# Nanobody substitutions against a CdiI immunity protein

The target was a CdiI immunity protein domain-containing protein from Comamonadaceae.

Target sequence: MRFELIDHLTKVYFGQDADILFGETGAEIMASYRESSTPAELAALRAEIADYLGSHDDVEAAFARDFPRDYIPEDFGTSAKQFLDSVLAAVQ

Starting nanobody, numbered sequentially along the chain: QVQLQESGGGLVQAGGSLRLSCAASGTLSPRNIMGWYRQAPGKEREFVAAISSSGRTKYADSVKGRFTISRDNAKNTVYLQMNSLKPEDTAVYYCAVKLFYIEPGTTETYWGQGTQVTVSS

Structure prediction before any mutation:
């Protein structure tokens, strides 16, 4: 699957019960993600996000359809672009 | 597999207190949620409270300030302290454990058999 890491992140880390499992903020959730990830996995996620952003003219519509999130923390915004940019910043 | 055993239910007058316990046997994944749900006659099962393996808690609005959830990770046991009980709290209370497997990103949910709580006016 081309975007399997984005799928895993959104389904698992920003899914139902994310606030009780990983943290109340996007920053806290991403700290948990980094803790369980290797540098190679973090680099792969960054590359996947860059590929996704470069492959879609209407990222907002595509992302909402492909990778719905049940938990939307305020610090990561509500748009797909804001979310993906915040994830990129967290895994630099 | 995980088996759950609830205890502590019973009959109590309004304004009273009860403490429910639920012990889990078997192996729990490192990331898990233990919680309580309840079902009154003729109603759907509803969420009451949950506590994660890291100690984060969540409560239904109807019980906030009256109920306190806690857990003992060494015993794999969750507790529900129920204070200021009301007749509308009358229900069968079910313990639940959700095991969360980060890879491959799946969950498993186990339920207890339930314990009756009856609050008389």
């Amino acid at each position: 699957m081309r975007f399997e890491l984005i799928d895993h992140l959104t389904k698992v880390y920003f899914g139902q019960d994310a606030d009780i499992l990983f943290g109340e903020t996007g920053a806290e959730i991403m700290a948990s993600y980094r803790e369980s990830s290797t540098p190679a996995e973090l680099a792969a996620l960054r590359a996947e996000i860059a590929d996704y952003l470069g492959s879609h003219d209407d990222v907002e519509a595509a992302f909402a359809r492909d990778f719905p999130r049940d938990y939307i923390p305020e610090d990561f915004g509500t748009s797909a672009k804001q979310f993906l940019d915040s994830v990129l910043a967290a895994v630099q | 597999q995980v088996q759950l055993q609830e205890s502590g239910g019973g009959l109590v007058q309004a304004g009273g207190s009860l403490r429910l316990s639920c012990a889990a046997s078997g192996t729990l994944s490192p990331r898990n949620i233990m919680g309580w749900y309840r079902q009154a006659p003729g109603k759907e099962r509803e969420f009451v409270a949950a506590i994660s393996s890291s100690g984060r808690t969540k409560y239904a609005d109807s019980v906030k300030g009256r109920f306190t959830i806690s857990r003992d990770n060494a015993k794999n046991t969750v507790y529900l302290q129920m204070n200021s009980l009301k007749p509308e709290d009358t229900a069968v209370y079910y313990c639940a454990v959700k095991l969360f497997y980060i890879e491959p990103g799946t969950t498993e949910t186990y339920w207890g058999q339930g314990t009756q709580v009856t609050v008389s006016s």

All statements about binding rest on the evaluation of predicted structures, so neither the structures nor the outcomes were measured.

## I33→T, S52→D, G105→M

Introduced together, I33→T, S52→D and G105→M lowered the predicted affinity. In the parent sequence, CDR1 residue I33 lay against target D17, I20 and L21. S52 in CDR2 touched target I20 and hydrogen-bonded to its backbone, while G105 in CDR3 grazed target V12. The candidate could not be placed reliably on the target. Lost hydrophobic surface at 33 or added charge at 52 may have contributed, but the effects could not be separated.

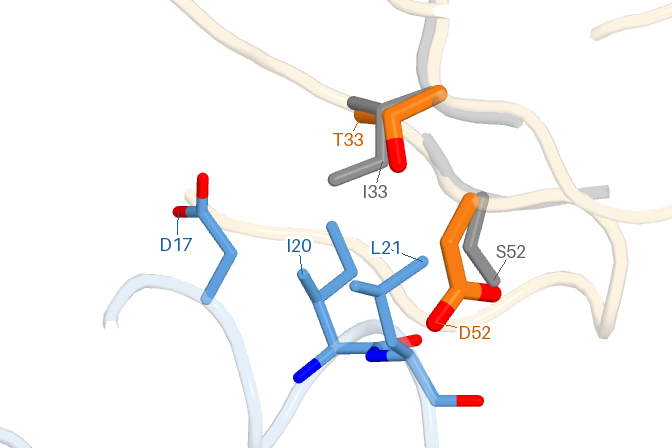
I33→T and S52→D are overlaid on the parent's pose near target D17, I20 and L21, with old side chains gray, new ones orange and target residues blue. Only one of the repeated predictions is pictured each time, with dashes for its possible hydrogen bonds; only those that persist from model to model count as bonds in the text.

## S54→A

The S54→A candidate was predicted to bind about as well as the parent. S54 in CDR2 only brushed target I20, and alanine made no consistent contact, suggesting that the hydroxyl contributed little. A hydrogen bond also appeared between the backbone of binder I102 and target H8. The parent sequence was kept.

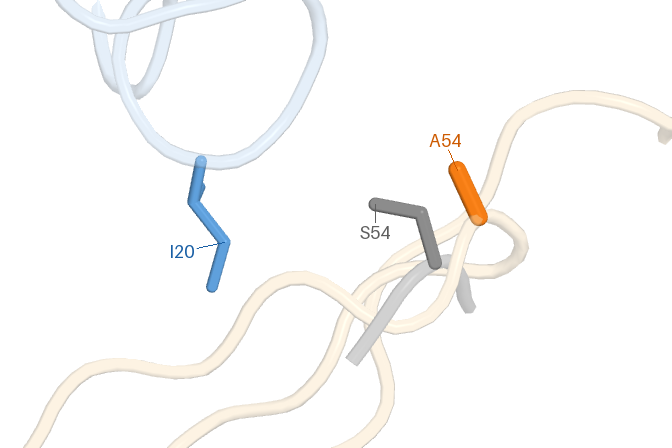
S54→A is shown beside target I20.

## S52→Q

After S52→Q, modelled binding was reduced. Serine had fitted against target I20 and reached its backbone with a short polar side chain, whereas the glutamine candidate had no dependable binding position. Glutamine can also form hydrogen bonds, but it was probably too long for this close approach.

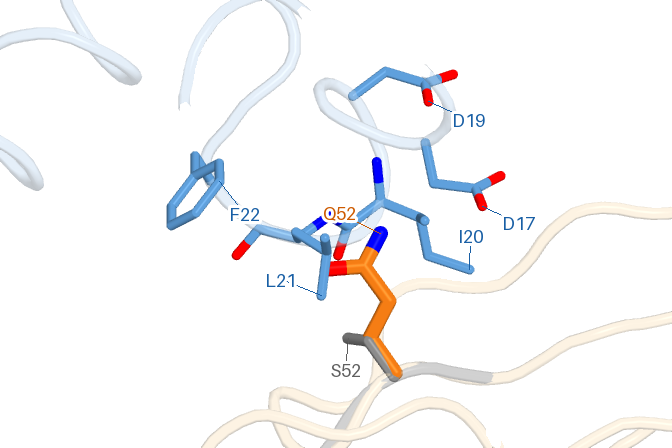
S52→Q is overlaid on the parent's pose near target D17, D19, I20, L21 and F22.

## K58→N

K58→N was expected to leave the nanobody less able to bind. K58 in CDR2 made only slight contact with target D19 and I20, yet its replacement left the complex poorly defined. Asparagine is shorter and neutral, so it may have given up an attraction to the acidic D19.

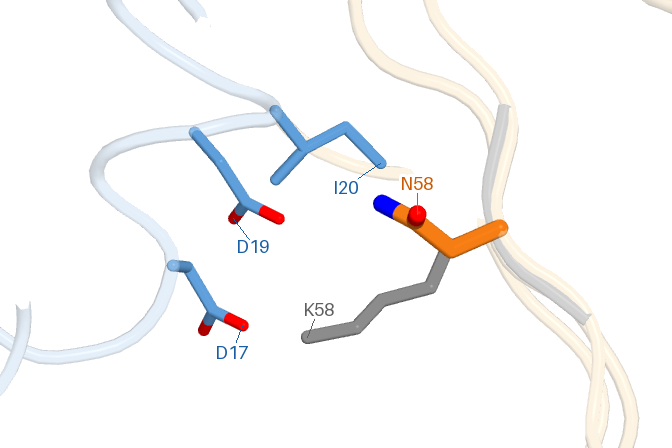
K58→N is overlaid on the parent's pose near target D17, D19 and I20.

## R56→P

With R56→P, the computed affinity fell. R56 in CDR2 had rested on target I20, and the proline candidate gave no trustworthy complex. Proline removes the long side chain and also constrains the backbone, either of which could have disturbed the fit.

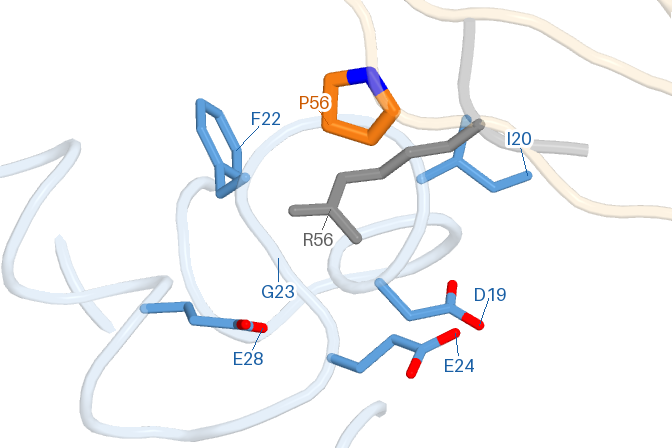
R56→P is shown with target D19, I20, F22, G23, E24 and E28.

## K98→Q

The K98→Q candidate bound less well in the prediction. K98 in CDR3 had formed a salt bridge with D17, in a target loop, and with glutamine the nanobody's placement became uncertain. Glutamine is polar and fairly long but uncharged, which suggested that the charge pairing mattered.

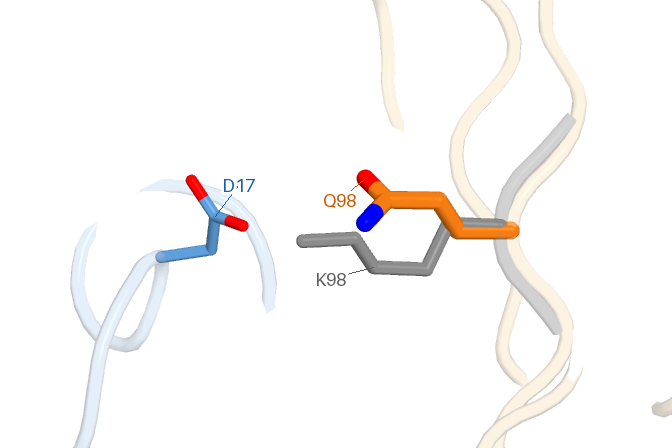
K98→Q is overlaid on the parent's pose beside target D17.

## R56→S, K58→S, E103→P

Predicted binding after R56→S, K58→S and E103→P was weaker. R56 had contacted target I20, K58 had skimmed target D19 and I20, and E103 in CDR3 had no regular partner. No reliable arrangement emerged for the candidate. Removing both CDR2 charges next to an acidic surface was a plausible cause, although the proline could also have reshaped CDR3.

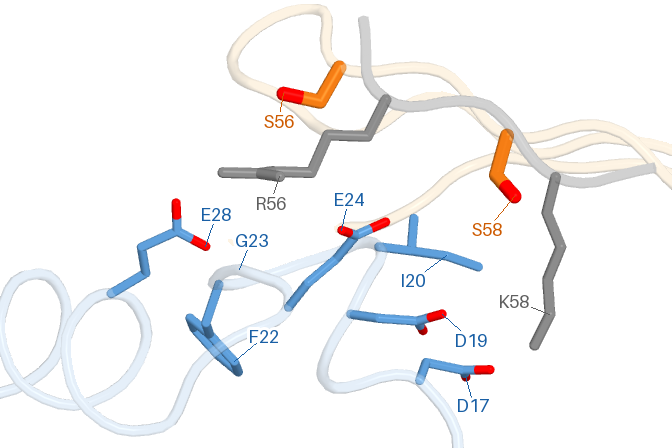
R56→S and K58→S are shown with target D17, D19, I20, F22, G23, E24 and E28.

## K58→E

K58→E was predicted to weaken the nanobody's hold on the target. Lysine had lain at the edge of target D19 and I20, and the glutamate candidate lacked a well-defined position. A negative charge near D19 would be repulsive. Since neutral asparagine had also fared worse, the lysine's positive charge was probably useful in itself.

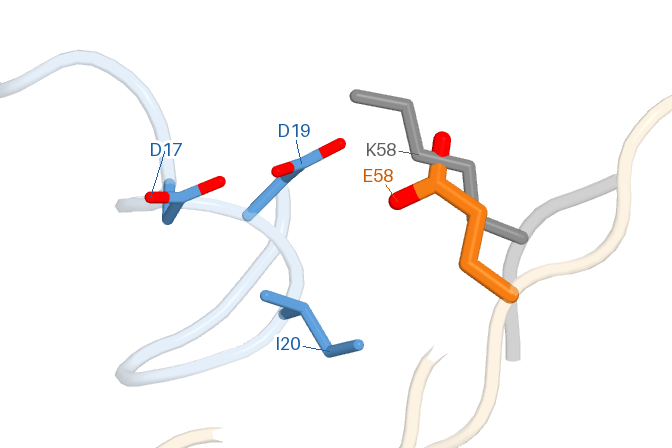
K58→E is shown with target D17, D19 and I20.

## S52→Q, S54→R, I102→R

Combining S52→Q, S54→R and I102→R compromised the modelled affinity. The serines had flanked target I20, with S52 bonded to its backbone, while I102 in CDR3 lay against target Y13 and F22. The candidate's contacts could not be established. S52→Q had already been unfavorable alone, so the result said little about either arginine.

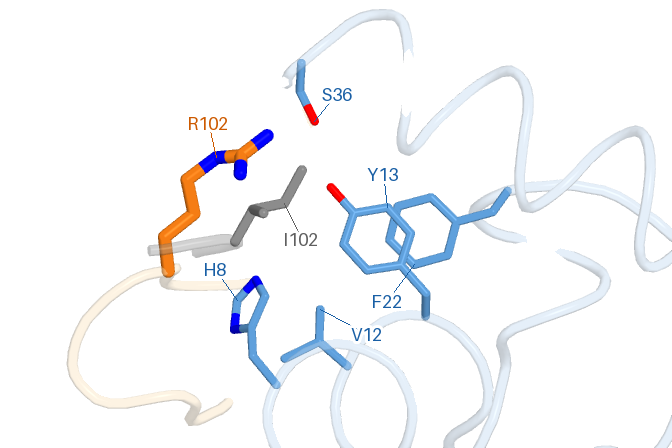
I102→R is overlaid on the parent's pose near target H8, V12, Y13, F22 and S36.

## I33→P, R56→S, G105→K

The candidate carrying I33→P, R56→S and G105→K was computed to bind more weakly. I33 and R56 had both met target I20, I33 had also reached target D17 and L21, and G105 had passed close to target V12. The new complex was too uncertain to interpret. Shortening the side chains around I20 may have cost nonpolar contact, but no substitution was isolated.

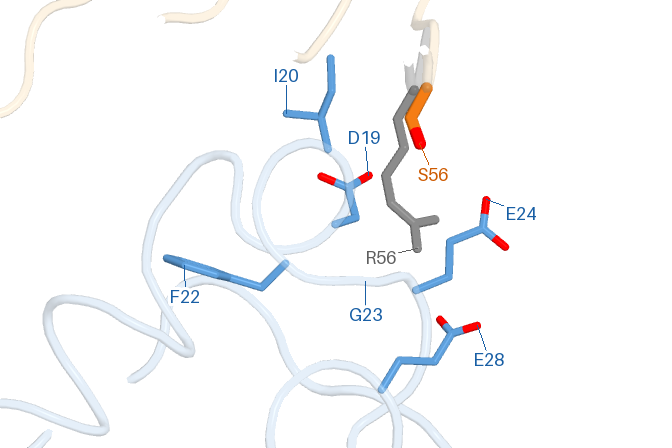
R56→S is overlaid on the parent's pose near target D19, I20, F22, G23, E24 and E28.

## S29→L, R31→I, P104→T

After S29→L, R31→I and P104→T, predicted binding was greatly improved. In CDR1, R31 had contacted target F22 and hydrogen-bonded to target S32, whereas I31 settled against target L21. Position 29 had no lasting contact with either side chain. In CDR3, T104 lightly touched target K11 and V12, where proline had made no steady contact.

The hydrogen bond from the binder's I102 backbone to target H8 also returned, though it had brought no gain with S54→A. A better hydrophobic match at 31 or a more flexible CDR3 could have helped, but the credit belonged to the set. This candidate became the parent sequence.

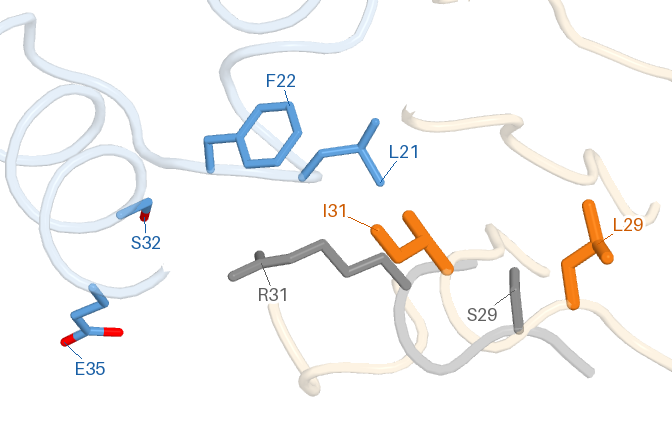
R31→I and S29→L are shown with target L21, F22, S32 and E35.

## F100→Q

F100→Q was expected to make the new parent a weaker binder. F100 in CDR3 had lain across target V12 and L21, and glutamine retained only the L21 contact. Its polar amide was probably a poor partner for these aliphatic side chains.

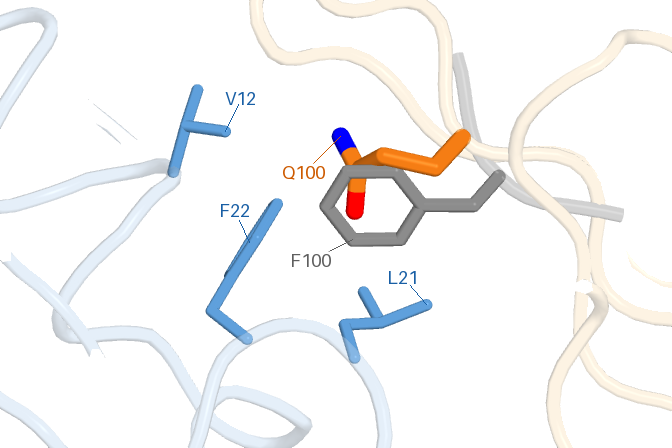
F100→Q is shown with target V12, L21 and F22.

## F100→M

Introduced into the same parent, F100→M raised the predicted affinity. Like glutamine, methionine kept target L21 and lost target V12, so the contacts alone did not explain the opposite outcomes. Methionine is nonpolar and flexible, and it may have fitted L21 better than either an amide or a rigid ring. The substitution was carried forward into the parent sequence.

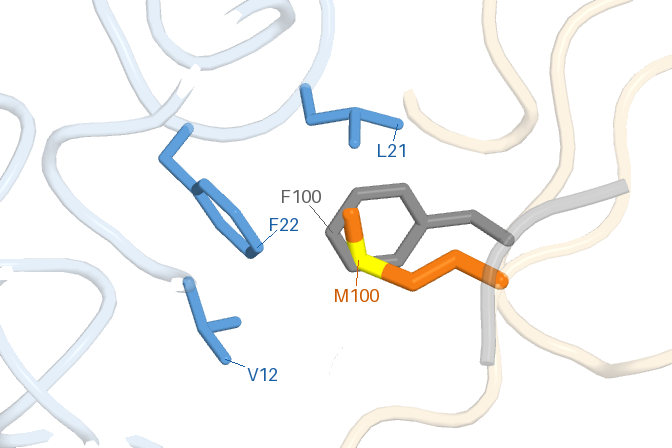
F100→M is shown with target V12, L21 and F22.

## S52→L, S54→G, I102→R

The S52→L, S54→G and I102→R candidate was predicted to bind far worse. In the parent, S52 bonded to the target I20 backbone and touched I20 and L21, both of which S54 also grazed. I102 met target Y13 and F22, with its backbone bonded to target H8. The candidate had no credible placement. Crowding at 52 and a charge against the aromatic patch were both possible causes.

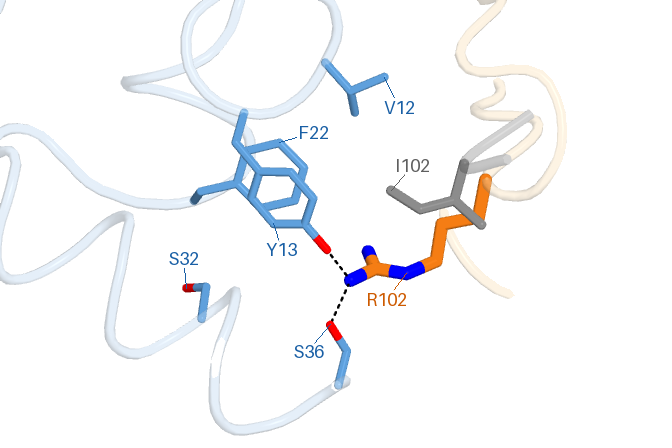
I102→R is shown with target V12, Y13, F22, S32 and S36.

## R56→S

With R56→S alone, modelled binding declined. In this parent, arginine stretched across target I20, F22 and G23, while serine reached only I20. Binder I102 also traded its contact with target Y13 for one with V12. Together with the proline result, this suggested that position 56 benefited from arginine's reach, and perhaps its charge.

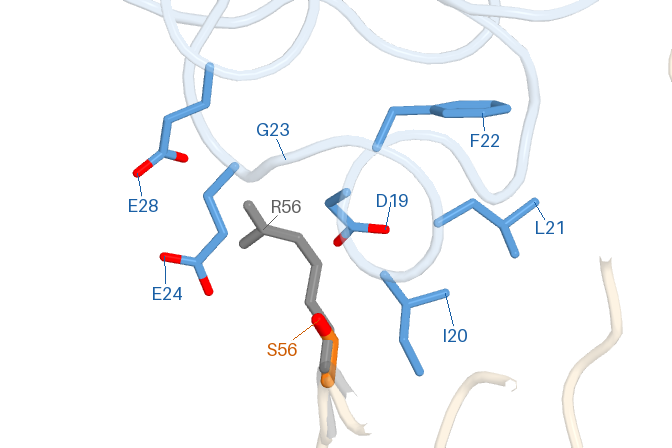
R56→S is shown with target D19, I20, L21, F22, G23, E24 and E28.

## S52→E

S52→E was expected to leave the nanobody much less able to bind. Glutamate still touched target I20, but lost serine's hydrogen bond to that backbone and its contact with target L21. Binder R56 took over bonding to the I20 backbone and left target G23, while binder K58 lost contact with I20. As with glutamine, the longer side chain probably did not fit, and its charge may have added to the cost.

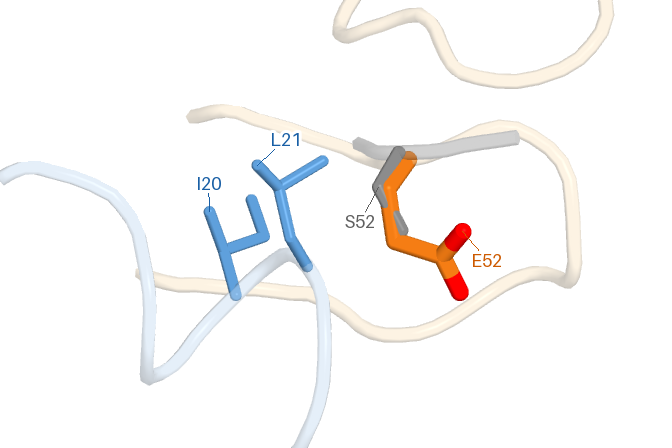
S52→E is shown with target I20 and L21.

## S52→L, M100→V, G105→W

Together, S52→L, M100→V and G105→W sharply reduced the computed affinity. Leucine kept the contacts with target I20 and L21 but not the hydrogen bond, which again passed to binder R56. Valine scarcely reached target L21, where methionine had rested. Tryptophan spread over target H8, V12 and F22, where glycine had only brushed V12.

Elsewhere, binder I31 lost target L21, R56 lost G23 and K58 lost I20. The added tryptophan surface apparently did not offset these losses, though its own effect was unknown. The parent sequence was kept.

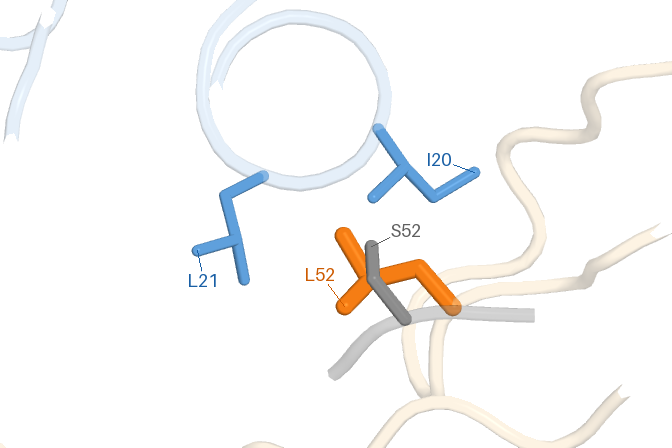
S52→L is shown with target I20 and L21.

## Final design: S29→L, R31→I, F100→M, P104→T

The best design was the F100→M candidate. It was predicted to bind far better than the starting nanobody, with moderate confidence in the modelled interface.

Final sequence: QVQLQESGGGLVQAGGSLRLSCAASGTLLPINIMGWYRQAPGKEREFVAAISSSGRTKYADSVKGRFTISRDNAKNTVYLQMNSLKPEDTAVYYCAVKLMYIETGTTETYWGQGTQVTVSS

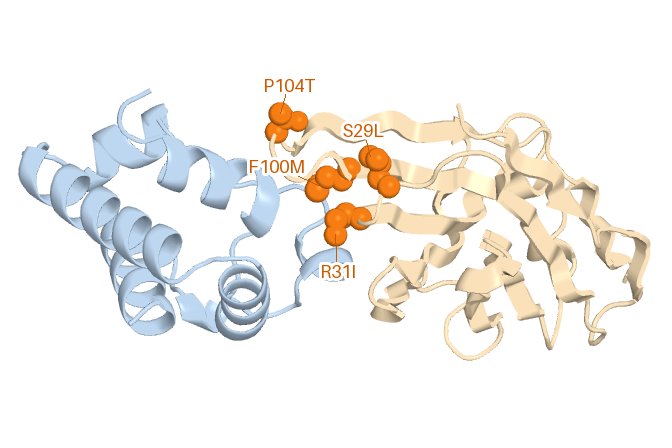
The whole final complex is shown with the target pale blue, the binder pale orange and the side chains that differ from the start as orange spheres.

## What the predictions favored

The interface centered on the helical target residues I20 and L21, and the predictions favored nonpolar side chains around them. Binder I31, I33 and M100 all met L21, while I102 covered target Y13 and F22 and bonded through its backbone to target H8. The evidence was most direct at position 100, where methionine outperformed phenylalanine and glutamine fell below it. Positions 31, 33 and 102 were changed only in combinations.

The predictions also favored a small serine at 52, hydrogen-bonded to the target I20 backbone, and a long arginine at 56, spanning target I20, F22 and G23. Lysines at 58 and 98 formed salt bridges with target D19 and D17, respectively, in the final model. Position 54 tolerated alanine. The changes to avoid, by these predictions, were enlarging residue 52, shortening residue 56, neutralizing either lysine, reversing the charge at 58 and placing a polar amide at 100.